The starting design is an antibody Fv that sits across acidic strands and loops of immunity protein Imm1 from Comamonadaceae. All structures and outcomes here come from structure prediction, and binding has not been measured.

Target: MITFDFNGESQLVTSTESMRRLLSRYDETPEFELWAIFSYGPSLCMLRNGGHALLMYLRQEGDSGFSSRSGADCETTVEYRLANGQRDEYPLAWCIDVKQCYEAFAFFFENAGAKLESISWKED

Starting design: VH: EVQLVQSGAEVKKPGESLKISCKGSGYDFTLHSIGWVRQMPGKGLEWMGIIRPSSGDTRYSPSFQGQVTISADKSITTAYLQWSSLKASDTAMYYCARIKNDLGPILDYWGQGTLVTVSS VL: DIVMTQTPLSSPVTLGQPASISCRSSQSLLHRARINYLSWLQQRPGQPPRLLIYKADNRASGVPDRFSGSGAGTDFTLKISRVEAEDVGVYYCMQTYQYPYTFGGGTKVEIK

The two are predicted to dock like this:
């Protein structure tokens, strides 16, 4: 059972069709925090600010997890807003393509919470 | 090897100005915010405010808004806490702390503290 | 502001015996059912604060395993399974869920 949590609004996701419809709708919002959550398993987080996005993957509650990497060279950071209004700053090097982030969510939903390995990840 | 090294103890009179420093080393200074914490003699810890060195953006706790100025100079990896006119009630230990973002802030490294004494 | 309440204010403990410190927040610190924004800090006499526990139950690097954190939402506990002489000091909880960040009043651990 997977729940999507978009900026604090939770919804059960039961089909690929509804999952893709939700992602399409979320894409209309330029800044957000999105989670896909298994009840007793992994979770996937996307932070987005306009054309910038990053992913974090947690194997279970409390996990230090994995974060995305693009390989960009960087002293530059991007600011993201969390659902509780808090602002986090992460290296631009963590930023990957927005479309890849949605592919990771679709893969996570369709593959029992698996991490999409075409994304470059670093364990934190 | 992450270190935050603060400037030395200060003895001041009411009405004087003061700027104390917190120099970061062993990490990329622009990737981590710096927070300031006050500890009055014999008392607990109080959050003062935060600076993001990359942009210079600051956010103050309401109790300290307008009472202090937080700034940074990223070229020398240093954050500052400044008073334009000290009061006796500013007598305290002041700490800086590095903030690691990991789906929210974690204060993972602390400076040694700067004791500020304000007396006639 | 989120009010953080610690008990007890003072915890005199015999060497080798357990200590337990409670922290209660005025509202839930739980984000997205996964993360509690609660840290525990140790301040030994004459020293700066030191991070012990973050996100309620994660030990910081170099912290001995006799320290453990637990709890969720509004109720959190720091436990020291066997108190050693070096554990003397004041322990603070801190929330980073909502600005301004706030601390508990502190609990003094001392050897009796």
């Amino acid at each position: 059972m997977i729940t999507f949590d978009f900026n604090g609004e939770s919804q059960l996701v039961t089909s690929t069709e509804s999952m893709r419809r939700l992602l399409s709708r979320y894409d209309e919002t330029p800044e957000f925090e999105l989670w896909a959550i298994f009840s007793y398993g992994p979770s996937l987080c996307m932070l987005r600010n306009g054309g910038h996005a990053l992913l974090m993957y947690l194997r279970q509650e409390g996990d230090s997890g994995f974060s995305s990497r693009s390989g960009a060279d960087c002293e530059t950071t991007v600011e993201y807003r969390l659902a509780n209004g808090q602002r986090d700053e992460y290296p631009l090097a963590w930023c990957i393509d927005v479309k890849q982030c949605y592919e990771a969510f679709a893969f996570f939903f369709e593959n029992a919470g698996a991490k999409l390995e075409s994304i470059s990840w670093k364990e934190d | 090897e992450v270190q935050l090294v603060q400037s030395g103890a200060e003895v001041k009179k009411p009405g004087e100005s003061l700027k104390i420093s917190c120099k970061g080393s062993g990490y990329d200074f622009t990737l981590h915010s710096i927070g300031w914490v006050r500890q009055m003699p014999g008392k607990g810890l109080e959050w003062m405010g935060i600076i993001r060195p990359s942009s210079g953006d600051t956010r103050y706790s309401p109790s300290f808004q307008g009472q202090v100025t937080i700034s940074a100079d990223k070229s020398i990896t240093t954050a500052y806490l400044q008073w334009s006119s000290l009061k006796a009630s500013d007598t305290a230990m002041y700490y800086c702390a590095r903030i690691k973002n990991d789906l929210g802030p974690i204060l993972d490294y602390w400076g040694q503290g700067t004791l500020v004494t304000v007396s006639s | 502001d989120i009010v953080m309440t610690q008990t007890p204010l003072s915890s005199p403990v015999t060497l080798g015996q357990p200590a337990s410190i409670s922290c209660r927040s005025s509202q839930s610190l739980l984000h997205r059912a996964r993360i509690n924004y609660l840290s525990w800090l140790q301040q030994r006499p004459g020293q700066p604060p030191r991070l012990l526990i973050y996100k309620a139950d994660n030990r910081a690097s170099g912290v001995p395993d006799r320290f453990s954190g637990s709890g969720a939402g509004t109720d959190f506990t720091l436990k020291i399974s066997r108190v050693e002489a070096e554990d003397v000091g004041v322990y603070y909880c801190m929330q980073t869920y909502q600005y301004p960040y706030t601390f508990g009043g502190g609990t003094k651990v001392e050897i009796k």

Numbering is sequential along each chain. VH R52 forms salt bridges with target E79 and E89, VH N101 lies against target D88 and Y90, and VH L103 rests on target W35, C45 and M56. VL H31 hydrogen-bonds to target E33, and VL Y97 meets target N84.

## Round 1: VL 32

VL R32P gives a predicted loss, so the start remains the working design. The arginine pairs with target D5 and lies against target W35. The variant cannot be placed reliably, which leaves the cause uncertain.

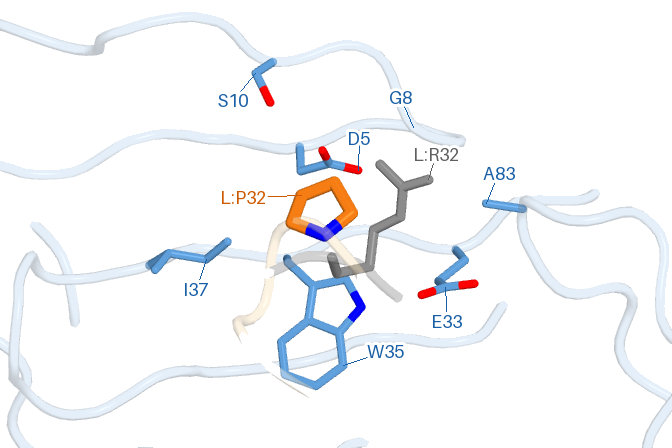
VL R32P is shown near target D5 and W35, with the old side chain gray, the new one orange and target residues blue. Each close-up shows one of several predicted models, with close polar atoms joined by dashes; the description keeps to bonds found in a majority of the models.

## Round 2: VH 101

VH N101Y brings a large predicted gain and is kept. Asparagine touches target D88 and Y90 and hydrogen-bonds to the target E89 backbone. Tyrosine gives up that bond but lies against all three residues, suggesting that a broad ring suits this strand. A separate tyrosine, VL Y101, gains a hydrogen bond to target Q86.

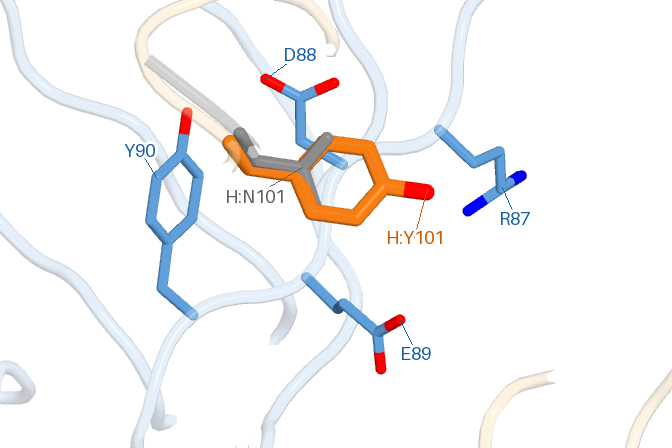
VH N101Y is shown beside target D88, E89 and Y90.

## Round 3: VH 28 and VL 32

With VH D28K + VL R32P, computed binding goes up, and both substitutions carry forward. Lysine makes no stable contact here but removes a negative charge near target E75. Proline touches target D5 without the former salt bridge, while VL H31 and A33 settle against target W35 and VL R34 pairs with target E61. Relief of repulsion is a plausible contributor, since proline alone fared worse, although that comparison predates VH N101Y.

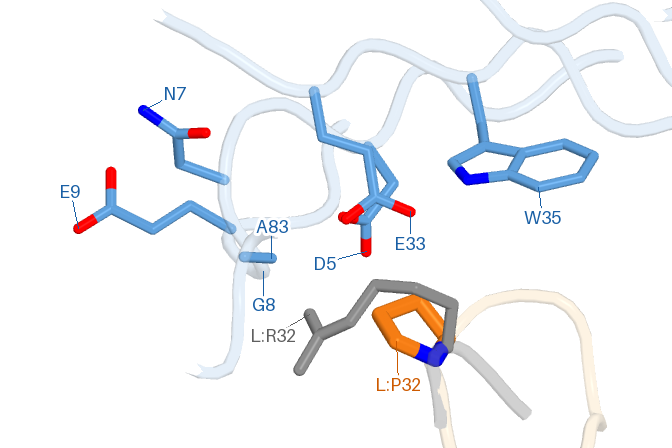
VL R32P appears with target D5, E33 and W35.

## Round 4: VH 102, VL 34 and VL 58

VH D102H + VL R34N + VL N58I is a better predicted binder and becomes the working design. Where aspartate only grazes target Y90, histidine reaches target M56 and W94 and hydrogen-bonds to target D124. VL N34 replaces the salt bridge to target E61 with a hydrogen bond, and VL I58 fits more closely against target G62. The added packing may explain the gain, but no substitution is isolated.

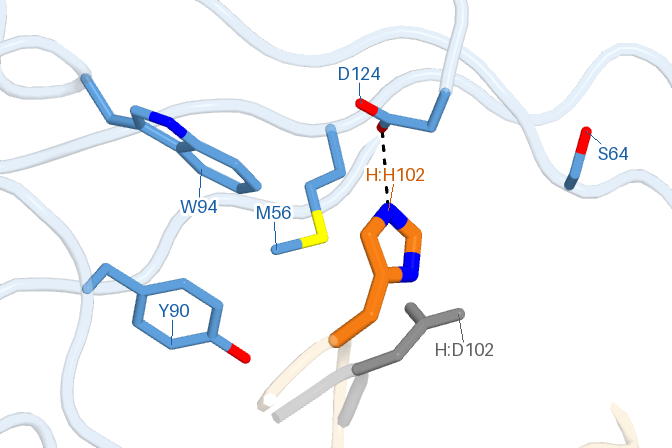
VH D102H is drawn among target M56, Y90, W94 and D124.

## Round 5: VH 101

VH Y101V causes a large predicted loss and is dropped. Valine keeps contact with target D88 but not with target E89 or Y90, and the backbone bond from VH G104 to target D88 disappears. The short, branched side chain probably covers too little of the strand.

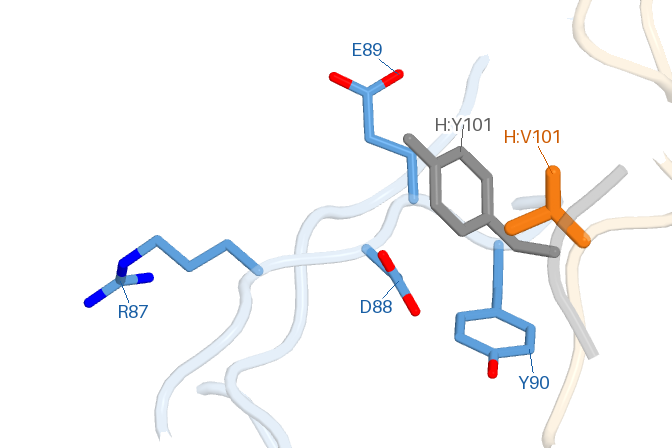
VH Y101V is shown against target D88, E89 and Y90.

## Round 6: VH 31 and VH 52

VH L31Q + VH R52D is far inferior by the score and is set aside. Leucine rests on target E75 and P91, and arginine bridges target E79 and E89. Aspartate would be expected to repel those last two glutamates, but the variant has no dependable placement and the substitutions cannot be separated.

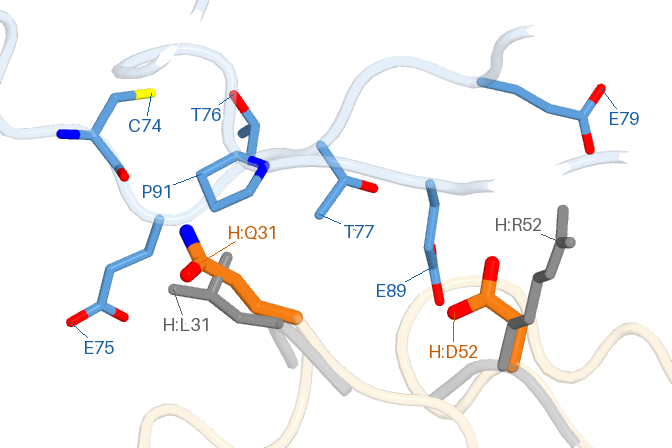
VH L31Q + VH R52D is overlaid on the earlier design's pose, near target E75, E79, E89 and P91.

## Round 7: VL 98 and VL 101

VL Q98D + VL Y101R leaves computed binding about level, and the working design stands. VL 98 only brushes target Q86 in either form, and arginine at VL 101 hydrogen-bonds to that residue as tyrosine does. The preserved contacts may explain the tolerance.

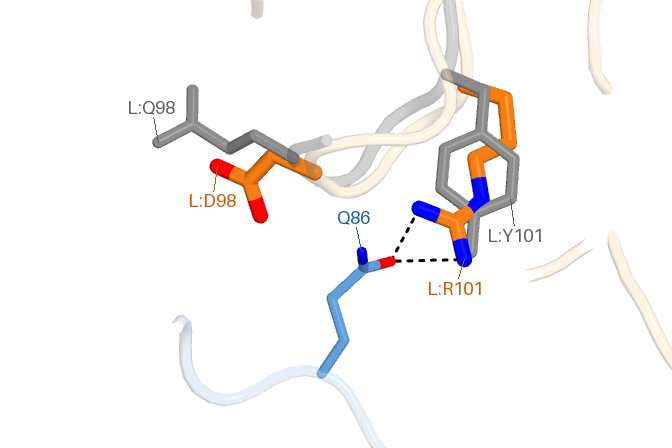
VL Q98D + VL Y101R is shown with target Q86.

## Round 8: VH 30 and VL 57

VH T30L + VL D57S yields a predicted gain, and both are retained. Leucine trades threonine's hydrogen bond to the target E75 backbone for packing against that residue. Serine, like the aspartate before it, hardly reaches target G62. Either the new packing or the removal of a negative charge facing an acidic target could be responsible.

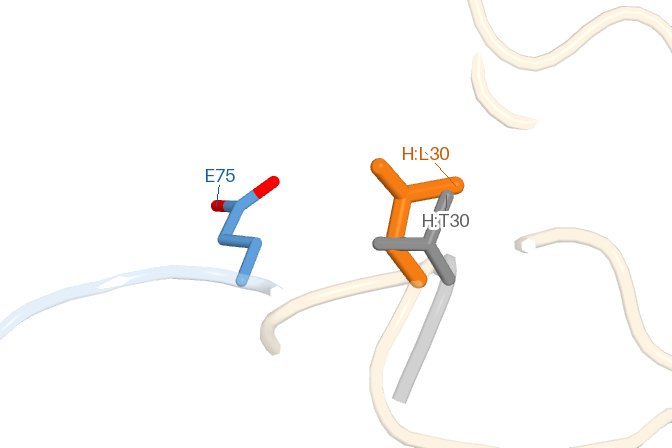
VH T30L appears beside target E75.

## Round 9: VH 104, VL 34 and VL 96

With VH G104D + VL N34R + VL T96Q, computed binding goes down sharply, and none is kept. The Fv shifts, and the backbone bonds from VH 104 to target D88 and from VL 96 to target Q86 are lost. The new aspartate also lies near the like charge of target D124. These costs appear to outweigh the arginine's salt bridge to target E61 and its bonds to the backbone of target F38, S39 and G41.

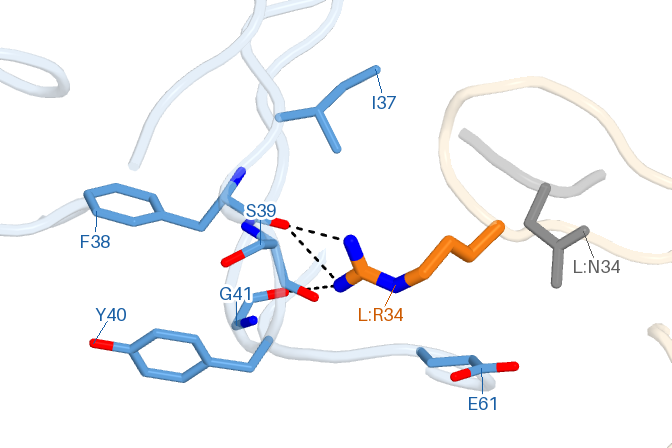
VL N34R is drawn with target F38, S39, G41 and E61.

## Round 10: VH 54 and VH 101

VH S54N + VH Y101R is a poorer predicted binder and is not adopted. Arginine touches the same residues as tyrosine and adds a salt bridge to target D88, while asparagine loses serine's hydrogen bond to target E89. The loss could reflect that missing bond, the missing ring or both.

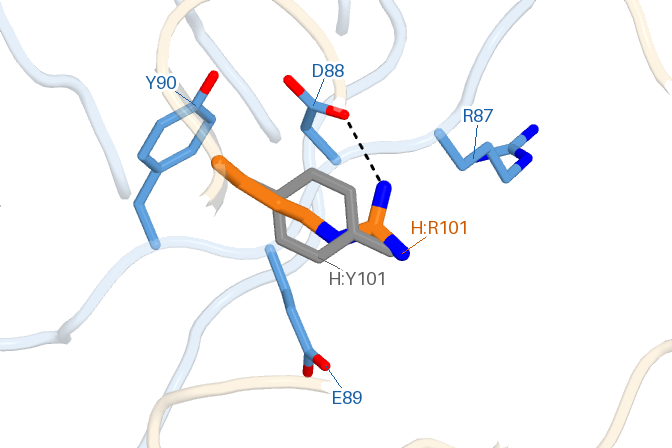
VH Y101R is shown alongside target D88, E89 and Y90.

## Round 11: VL 97

VL Y97R makes essentially no difference to predicted binding, so tyrosine stays. Both side chains lie against target N84. The hydrogen bonds to target N84 and Q86 come from the binder's backbone, which probably makes the side chain less important.

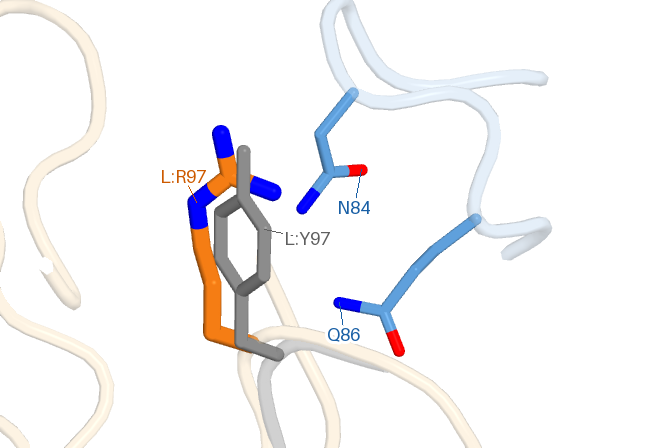
VL Y97R appears next to target N84 and Q86.

## Round 12: VH 101, VH 104 and VL 31

VH Y101K + VH G104K + VL H31V produces a large predicted loss and is discarded. VH K101 no longer touches target D88, and VH K104 exchanges glycine's backbone bond to that residue for contacts with target L82 and N84. Valine loses histidine's bond to target E33, while VH H102 comes away from target M56, W94 and D124. Added positive charge seems unable to compensate for the disrupted fit.

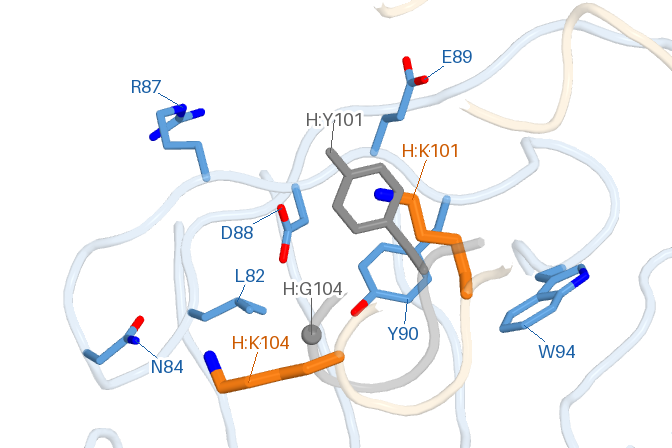
VH Y101K + VH G104K is shown among target L82, N84, D88, E89 and Y90.

## Round 13: VL 32

VL P32V is about equal by the score, and proline remains. Valine keeps the contacts with target D5 and W35, though not with target A83, suggesting that either compact nonpolar residue serves here.

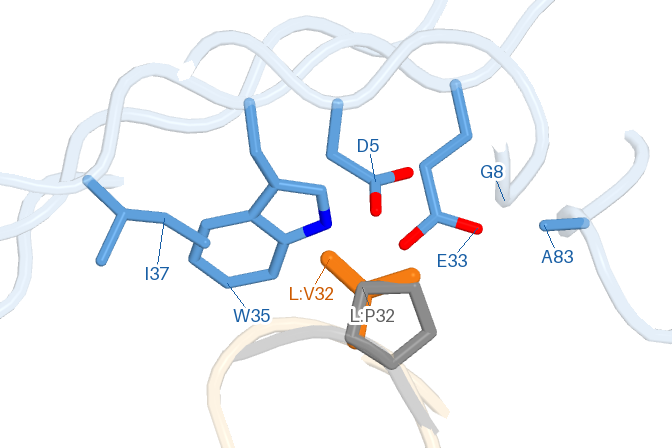
VL P32V is drawn near target D5, W35 and A83.

## Round 14: VH 104 and VL 31

VH G104M + VL H31K is a much poorer predicted binder, leaving the working design unchanged. Methionine only skims target Y90 and lacks glycine's backbone bond to target D88. Lysine bonds to target N84 instead of target E33, and neighbouring VL contacts loosen. Either lost hydrogen bond could contribute.

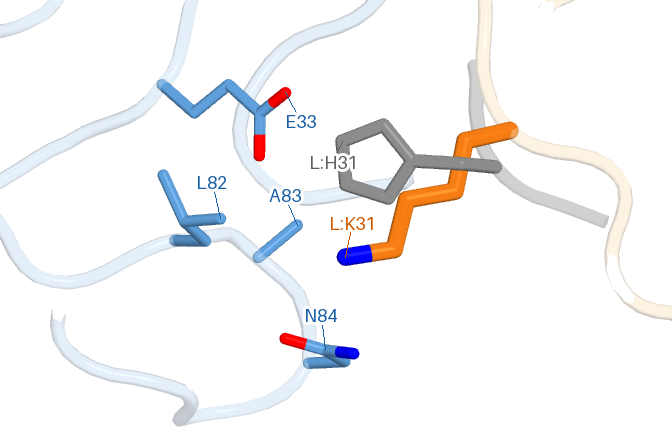
VL H31K is shown with target E33, A83 and N84.

## The final design and the target's preferences

The best of the series is the working design from round 8, a far better predicted binder than the start, with a confidently modelled interface. It carries VH D28K + T30L + N101Y + D102H and VL R32P + R34N + D57S + N58I.

Final design: VH: EVQLVQSGAEVKKPGESLKISCKGSGYKFLLHSIGWVRQMPGKGLEWMGIIRPSSGDTRYSPSFQGQVTISADKSITTAYLQWSSLKASDTAMYYCARIKYHLGPILDYWGQGTLVTVSS VL: DIVMTQTPLSSPVTLGQPASISCRSSQSLLHPANINYLSWLQQRPGQPPRLLIYKASIRASGVPDRFSGSGAGTDFTLKISRVEAEDVGVYYCMQTYQYPYTFGGGTKVEIK

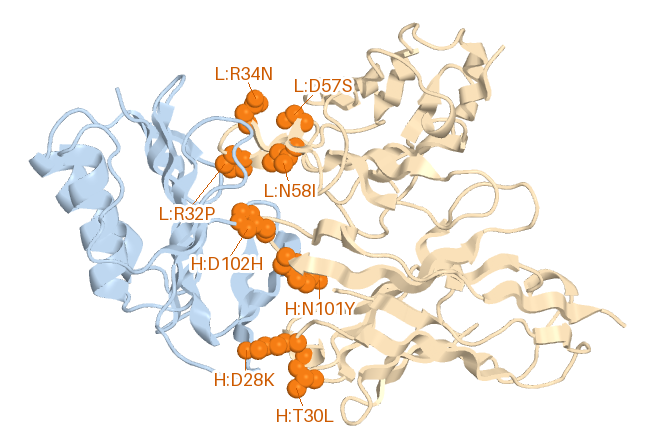
The whole final complex is shown with the target pale blue, the binder pale orange and side chains that differ from the start as orange spheres.

The predictions favor broad coverage of target D88 to Y90, and the clearest evidence supports tyrosine over asparagine or valine at VH 101. Beside it, histidine at VH 102 and leucine at VH 103 cover the hydrophobic target residues W35, M56 and W94. Near acidic patches the favored design uses basic side chains, with VH R52 pairing with target E79 and E89 and, in the final model, VH K28 with target D73.

Glycine at VH 104, serine at VH 54 and histidine at VL 31 supply hydrogen bonds that appear worth preserving, although each is changed only in combination. VL 32 accepts proline or valine, and VL 97, 98 and 101 tolerate the charged replacements tried. The predictions argue against a small side chain at VH 101, a bulky one at VH 104, acidic residues beside target carboxylates, and positive charge added at the expense of fit.